# Reshaping a nanobody's interface with a bacterial HAD family hydrolase

The target is a bacterial HAD family hydrolase, possibly a single domain of it: MENRGILFDKDGTCIRFDTLWQAGLQACFETLSMLAPHHSAEIKKILAIQEQRFLQKHLLDEVLYQELYQELAQFEELVEQGISSRWLEQFFYDYLRKNLKKLEPIGDLKQLFLELKRKNYKIGLATSDTLPATMLIMEYLGLTEMFDFIATGDRYLPKPDADMLQAFCQSCQLKSTEVIMVGDSLVDVFMGTCHGKAGIGVLTGNCQSTDFENFEVAYFRDIHEIPYQELWGNTKKKKIYYF

The starting binder is a 126-residue nanobody: EVQLQASGGGLVQAGGSLRLSCAASGRTSRTFAMAWFRQAPGKEREFVTAIIWPAGATSYTDSVKGRFTISRDNAKNTVYLEMNSLKPEDTAVYYCATVSAGNFNPNLNDASFDYWGQGTQVTVSS

Predicted complex (target, then binder):
Amino acid sequence: MENRGILFDKDGTCIRFDTLWQAGLQACFETLSMLAPHHSAEIKKILAIQEQRFLQKHLLDEVLYQELYQELAQFEELVEQGISSRWLEQFFYDYLRKNLKKLEPIGDLKQLFLELKRKNYKIGLATSDTLPATMLIMEYLGLTEMFDFIATGDRYLPKPDADMLQAFCQSCQLKSTEVIMVGDSLVDVFMGTCHGKAGIGVLTGNCQSTDFENFEVAYFRDIHEIPYQELWGNTKKKKIYYF
Amino acid sequence: EVQLQASGGGLVQAGGSLRLSCAASGRTSRTFAMAWFRQAPGKEREFVTAIIWPAGATSYTDSVKGRFTISRDNAKNTVYLEMNSLKPEDTAVYYCATVSAGNFNPNLNDASFDYWGQGTQVTVSS
């Protein structure tokens, strides 16, 4: 049997992303506004800008918190109250921990991954999120044991660098030509295209169908609609886009 | 810390051709995409074409498909725009732009790009 590996993005691919983190940003605004009430309007503007970047990039890594803190540090009351990039990271981690029941998995992930593992696929996760947040989510959803490999943005060079995909190959004894990357962004797709067998898009997150079509990228409605077994077949036929 | 220098613009008659180039310097190793935008007088800057740097995949706005070709030279960190069958409505200042993977947005609008060249004027006379 041929070795086969699938590397999945997390946010926008396995788990719906936007509503929980938008609510987290609102909660952060309310907290910061209480600590510096005379700067409430300015704080709201800063967080609105970060919300746009957050939704576009799906990144909650150390760099984002450092950039957010740099904007907030102009307000002396916040610095005096102990606001820092570490405080911000801890705030969002705590928000996630307190709101785990609001997570929205995309379909029945456990059933999908069990089926793939039964068919001898190696399954990895490659996310721009941090390891602590990723593990908290995966443990809550009961998915930790489904993944043969987990790579996170705070531990690896960022996508589309080969680092995460190469580490998956080493950990699971795969050739790079045996690995398909599945994700909701062009960054995910082109990590798979450049460094693996292929990249496959899904419409559950960052990209609309036209975004994938503009670059002739194969895509499916969601990770459950992907015909995984056909992706390693002898056919080089271009897939018809599905809805 | 990426600097972009666009060149190759000029005056050409309708139906003619031009080749633009955009040389990137500085910290270019993190480049995910490079693009050409254009701005006609009195109009908003609009997307023309992009190339995904690592893969070579390309995208074009509808009005230039079949007439314009974007290409790259990895060794020179340079993109080219080969413009054929030029029309008067192609008259604009052409800007090159680049973005890292961490900031890339598939909308391909000007807010999605980090670094911008100065632009080069293309004028197509009838």

The site is mostly helical. The target's L186, V187, F190 and F215, together with P160 on a loop, offer a largely hydrophobic surface, while its Q56, K57, D211 and N214 add polar groups. The binder meets this site with all three CDR loops.

Residues are numbered sequentially along each chain, not by an antibody scheme. All structures and outcomes here come from computation, not experiment.

## CDR2, from F215 to H195

The first candidate is A50V+S59H, and predicted binding to the target improves greatly. The binder's A50 only grazes the target's F215, whereas valine packs against the ring. H59 keeps serine's packing on the target's N214 and F215 and adds a hydrogen bond to the N214 backbone. The binder's L108 loses its hold on F215.

Both new side chains plausibly bridge gaps that the shorter ones leave open, though this candidate cannot divide the credit. The pair is kept, and this design becomes the current lead.

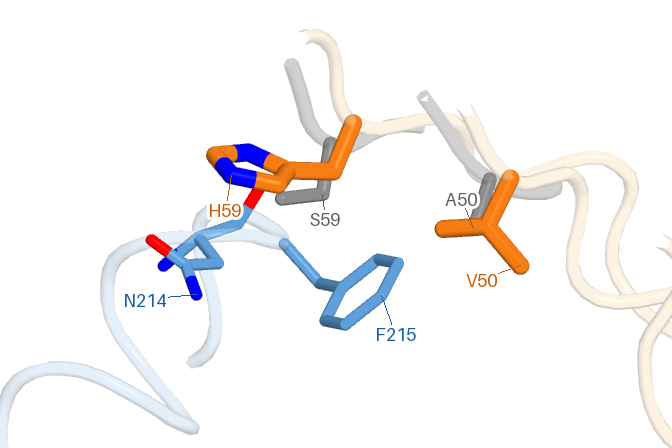
A50V+S59H beside the target's N214 and F215, with old side chains in gray, new ones in orange and target residues in blue. Here and below, any dashes link polar atoms that lie close in one sampled model; the discussion ignores those that don't recur across predictions.

The P54M variant's predicted grip on the target is tighter than before. Proline at this CDR2 position just brushes the target's P160 and C194. Methionine packs on both and reaches H195 as well. A long, flexible, nonpolar side chain seems to suit a surface that the compact proline ring can hardly reach. M54 joins the current lead.

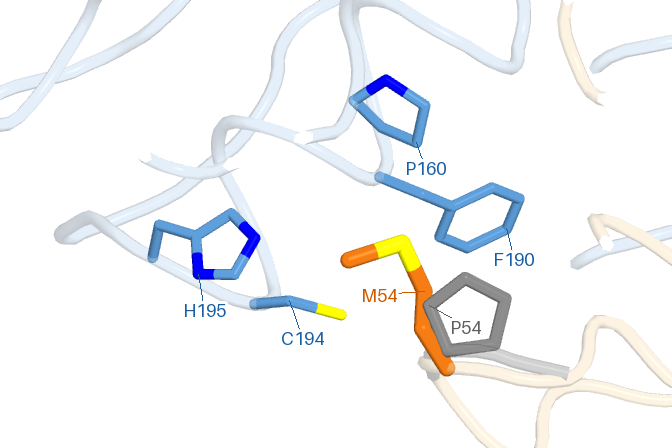
P54M with the target's P160, F190, C194 and H195.

## Around P160, F190 and K57

Next is A101E, in CDR3, and predicted affinity worsens sharply. The binder's alanine rests on the target's P160 and V187, but glutamate keeps only P160. The likely trouble is a larger side chain in a snug nonpolar spot, perhaps compounded by the cost of drawing a charge away from water. A101 stays.

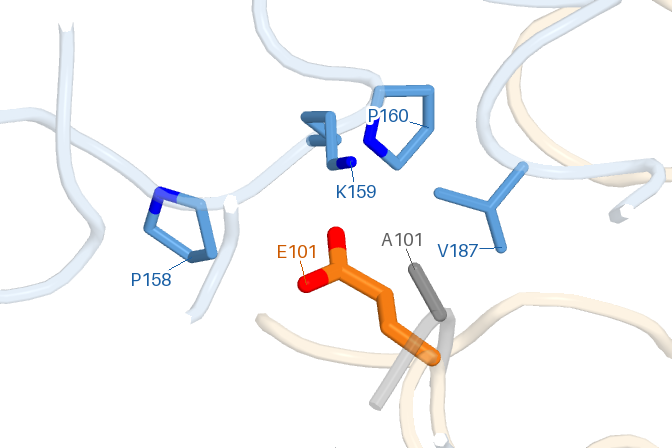
A101E with the target's P158, K159, P160 and V187.

Swap in A57M and the nanobody ends up a much weaker binder in the prediction. Locally it looks like a gain, since methionine keeps alanine's contact with the target's F190 and adds F215. Elsewhere, however, the binder's M54 loses H195, A55 loses F190, and the backbone of G102 loses its hydrogen bond to the target's K57.

The extra bulk probably shifts how the binder sits, costing more across the interface than it earns in one place. The substitution is dropped.

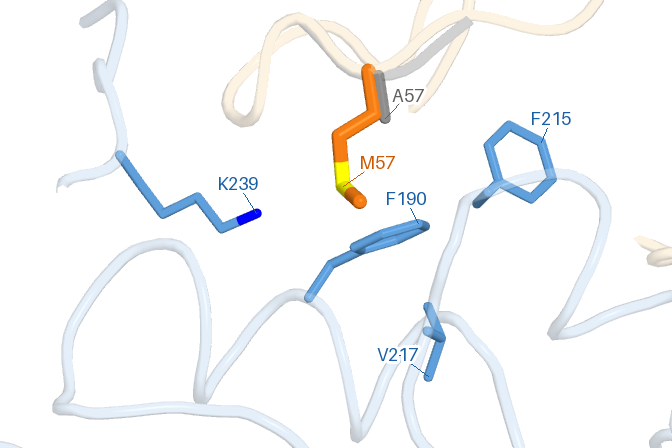
A57M with the target's F190, F215, V217 and K239.

In the A101G variant, the modelled interaction with the target is weakened. Without its methyl group, this binder position loses the target's P160 and scarcely reaches V187. The G102 backbone bond to K57 also goes, and new packing by the binder's F32 on L186 and N103 on K57 does not make up the difference.

Together with the glutamate result, this suggests that alanine is about the right size for the space. Glycine may also loosen the loop. Alanine remains.

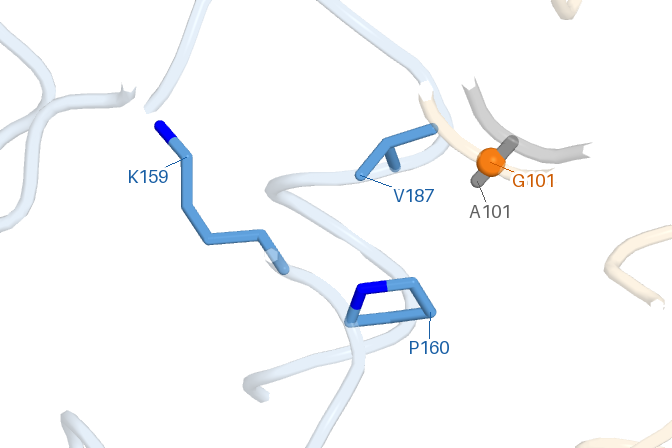
A101G with the target's K159, P160 and V187.

Should G102S be adopted, the target is expected to be held more tightly. Glycine and serine both hydrogen-bond to the target's K57 through their backbone, so the contacts do not explain the gain. One possibility is that serine, with less backbone freedom, steadies CDR3 in its bound shape. S102 is carried into the current lead.

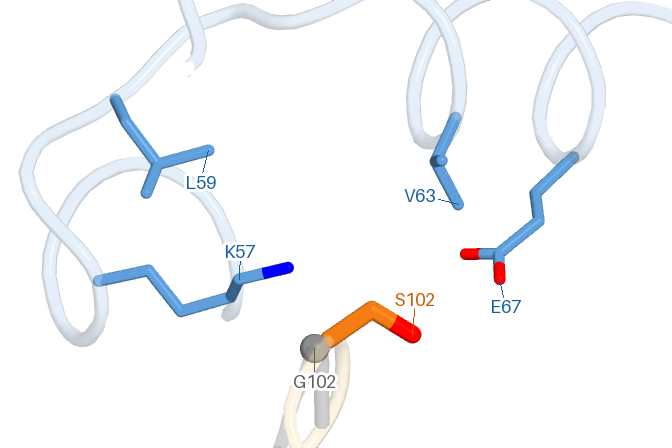
G102S with the target's K57, L59, V63 and E67.

Predicted binding after A101L+S102D is greatly reduced. Leucine, like glutamate, touches the target's P160 but loses V187. Aspartate preserves the backbone bond to K57. The binder's F32 comes off P160, while its L108 regains F215.

Either substitution could be responsible. Still, leucine's lost contact fits the idea that position 101 has little room even for a hydrophobic group, and aspartate may be uncomfortable near the target's acidic E67. Neither is kept.

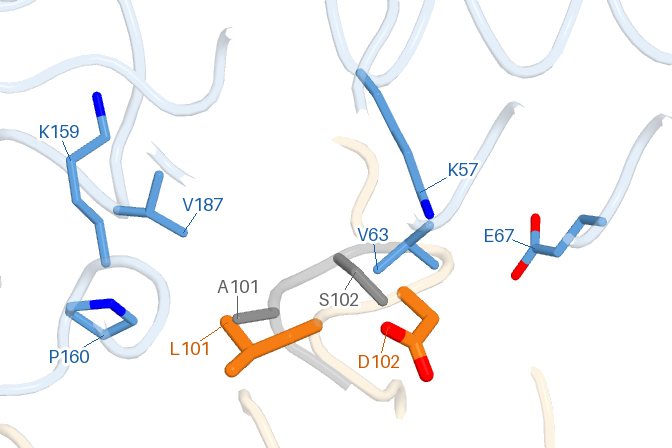
A101L+S102D with the target's K57, V63, E67, K159, P160 and V187.

## CDR2 and CDR1 on the hydrophobic face

The I52L variant has a looser predicted grip than the current lead. Both residues pack on the target's F190 and F215, so the contacts offer no explanation. Isoleucine branches closer to the backbone than leucine, and that shape may fit the two aromatic rings better. I52 is retained.

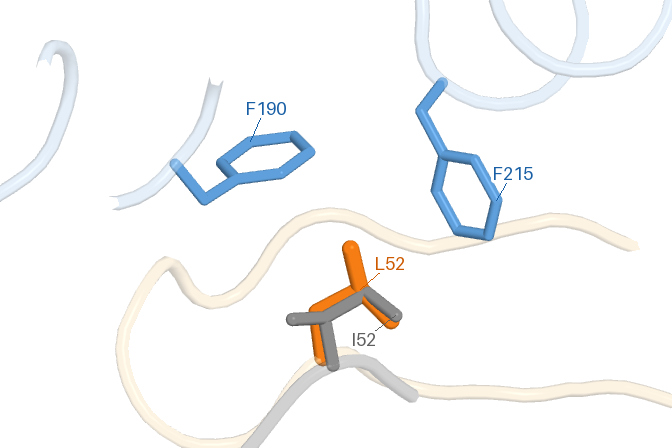
I52L with the target's F190 and F215.

With M54P+N107L, predicted affinity falls steeply. Restoring proline gives up the target's H195 and leaves only glancing contact with P160 and C194. The binder's A101 loses P160 too. At position 107, in CDR3, neither asparagine nor leucine touches the target consistently.

The earlier P54M result makes the loss of methionine a likely contributor, though N107L could also be affecting the loop's shape. The current lead keeps M54 and N107.

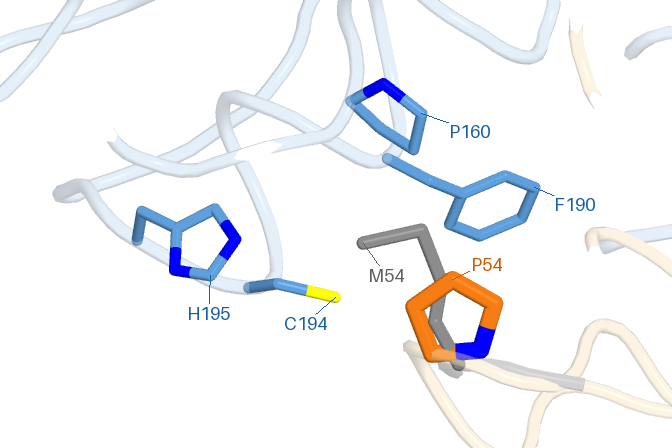
M54P, from the M54P+N107L candidate, with the target's P160, F190, C194 and H195.

Put in V50S and the predicted result is a far weaker binder. Serine hardly reaches the target's F215, much like the original alanine. The binder's L108 returns to that ring, but M54 slips off H195.

This time position 50 changes alone, which shows that valine matters in the current lead. Its branched, nonpolar side chain presumably covers F215 in a way that a small polar one cannot. V50 stays.

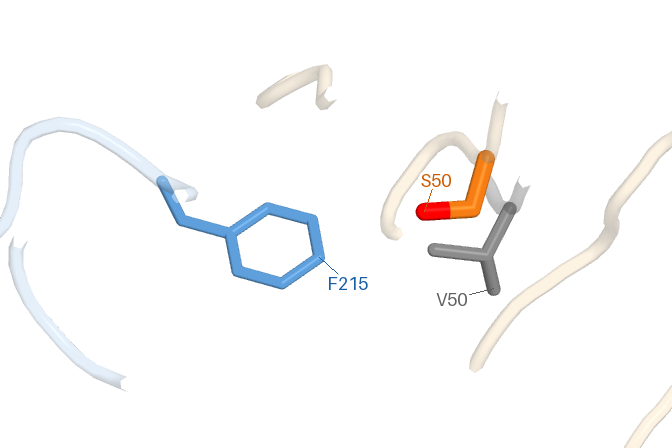
V50S with the target's F215.

In the F32Y+M54R variant, the computed interaction is severely weakened. In the current lead, F32 in CDR1 packs on the target's P160 and V187, and M54 covers P160, C194 and H195. The variant cannot be placed reliably on the target, so its contacts are unknown.

Adding a hydroxyl and a positive charge to a mostly nonpolar patch could be costly, but the blame cannot be pinned on either. Both are discarded.

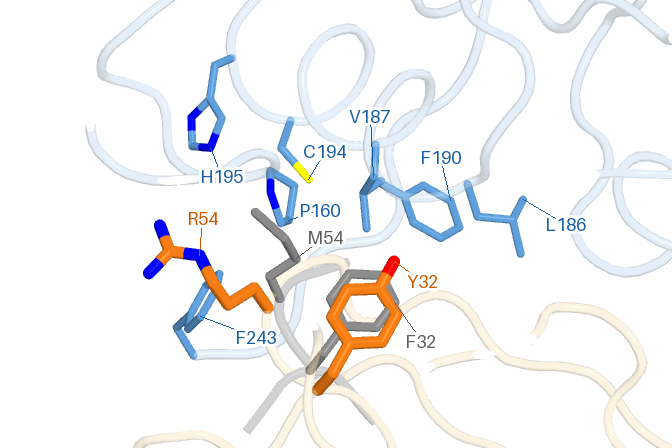
F32Y+M54R with the target's P160, L186, V187, F190, C194 and H195.

## CDR3 near Q56, L186 and D211

If N105H+L108T is adopted, the target is predicted to be held more weakly. The binder's N105 both packs on and hydrogen-bonds to the target's Q56, whereas histidine only packs. L108 lightly touches N214 and F215, and threonine makes no lasting contact. The binder's H59 also loses its bond to the N214 backbone.

The lost hydrogen bonds are a plausible cause, although the substitutions' separate effects are unknown. The current lead is unchanged.

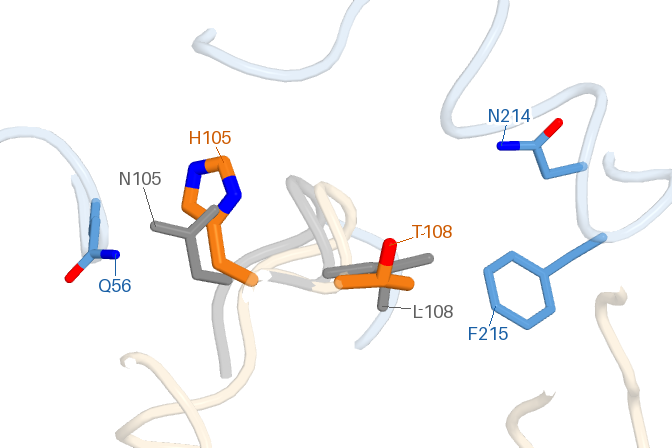
N105H+L108T with the target's Q56, N214 and F215.

Predicted binding after F104Y+P106T is reduced. Tyrosine packs on the target's L186 as phenylalanine does. Threonine keeps proline's contacts with C207 and D211 and adds a hydrogen bond to D211, while the binder's F32 picks up L186.

These contacts do not account for the decline. A new hydrogen bond need not be a net gain, because polar groups give up bonds to water in order to form it. The pair is left behind.

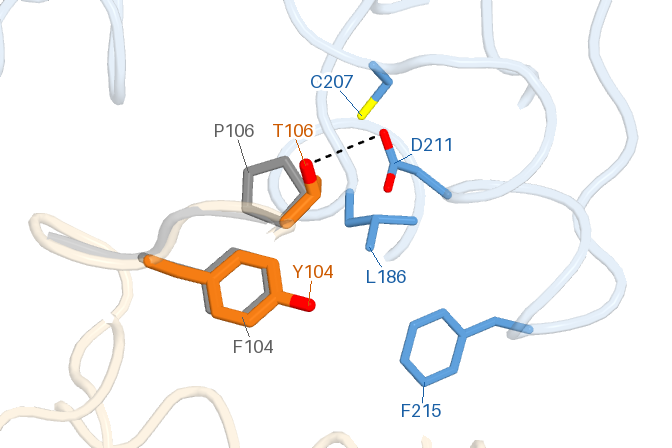
F104Y+P106T with the target's L186, C207, D211 and F215.

The P106A variant's predicted grip is about as tight as the current lead's. Alanine still packs on the target's D211 but no longer on C207. That contact and proline's rigidity both appear dispensable, which hints that the previous decline comes from tyrosine or threonine themselves and not from losing proline. With no clear gain, P106 stays.

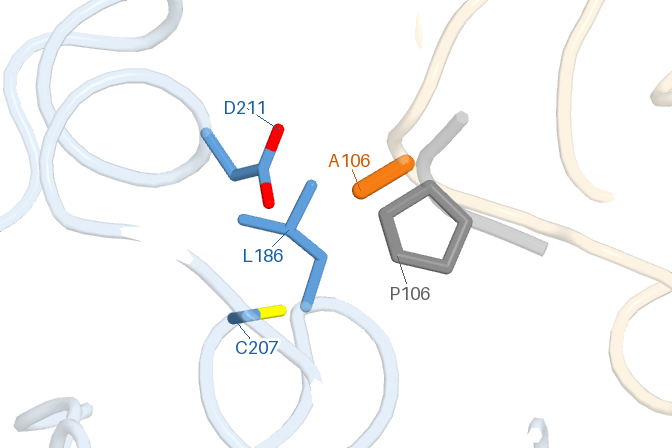
P106A with the target's L186, C207 and D211.

## What this target wants

The best design overall carries A50V+P54M+S59H+G102S. Its interface is modelled with confidence, and it is predicted to bind far better than the starting nanobody.

Its sequence is: EVQLQASGGGLVQAGGSLRLSCAASGRTSRTFAMAWFRQAPGKEREFVTVIIWMAGATHYTDSVKGRFTISRDNAKNTVYLEMNSLKPEDTAVYYCATVSASNFNPNLNDASFDYWGQGTQVTVSS

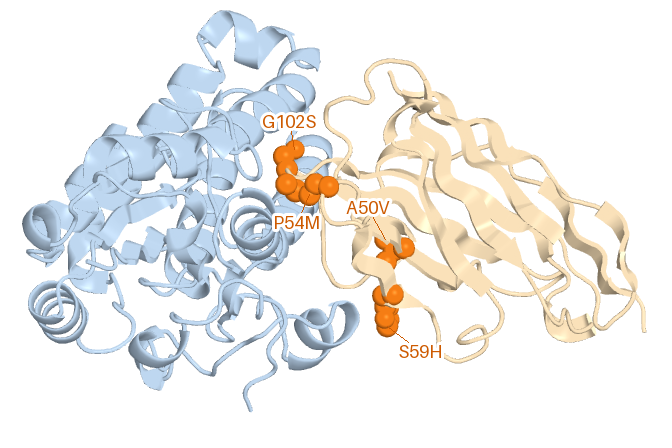
The whole final complex, with the target in pale blue, the binder in pale orange and side chains that differ from the start as orange spheres.

The predictions favor closely fitted nonpolar side chains, especially in CDR2. That means valine at binder position 50 against the target's F215, isoleucine at 52 against F190 and F215, and a long methionine at 54 across P160, C194 and H195. The binder's F32 and F104 add aromatic packing on P160, V187 and L186, though neither is varied alone.

Small residues are favored too: alanine at 57 against F190, alanine at 101 against P160 and V187, and serine at 102, whose backbone bonds to K57. The binder's H59 and N105 supply hydrogen bonds to N214 and Q56 that look worth preserving. Position 106 accepts proline or alanine.

The predictions argue against extra bulk at 57 or 101, glycine at 101, a small polar residue at 50 and leucine at 52. They also suggest caution with charges on the hydrophobic face, and with any new contact that comes at the expense of the surrounding fit.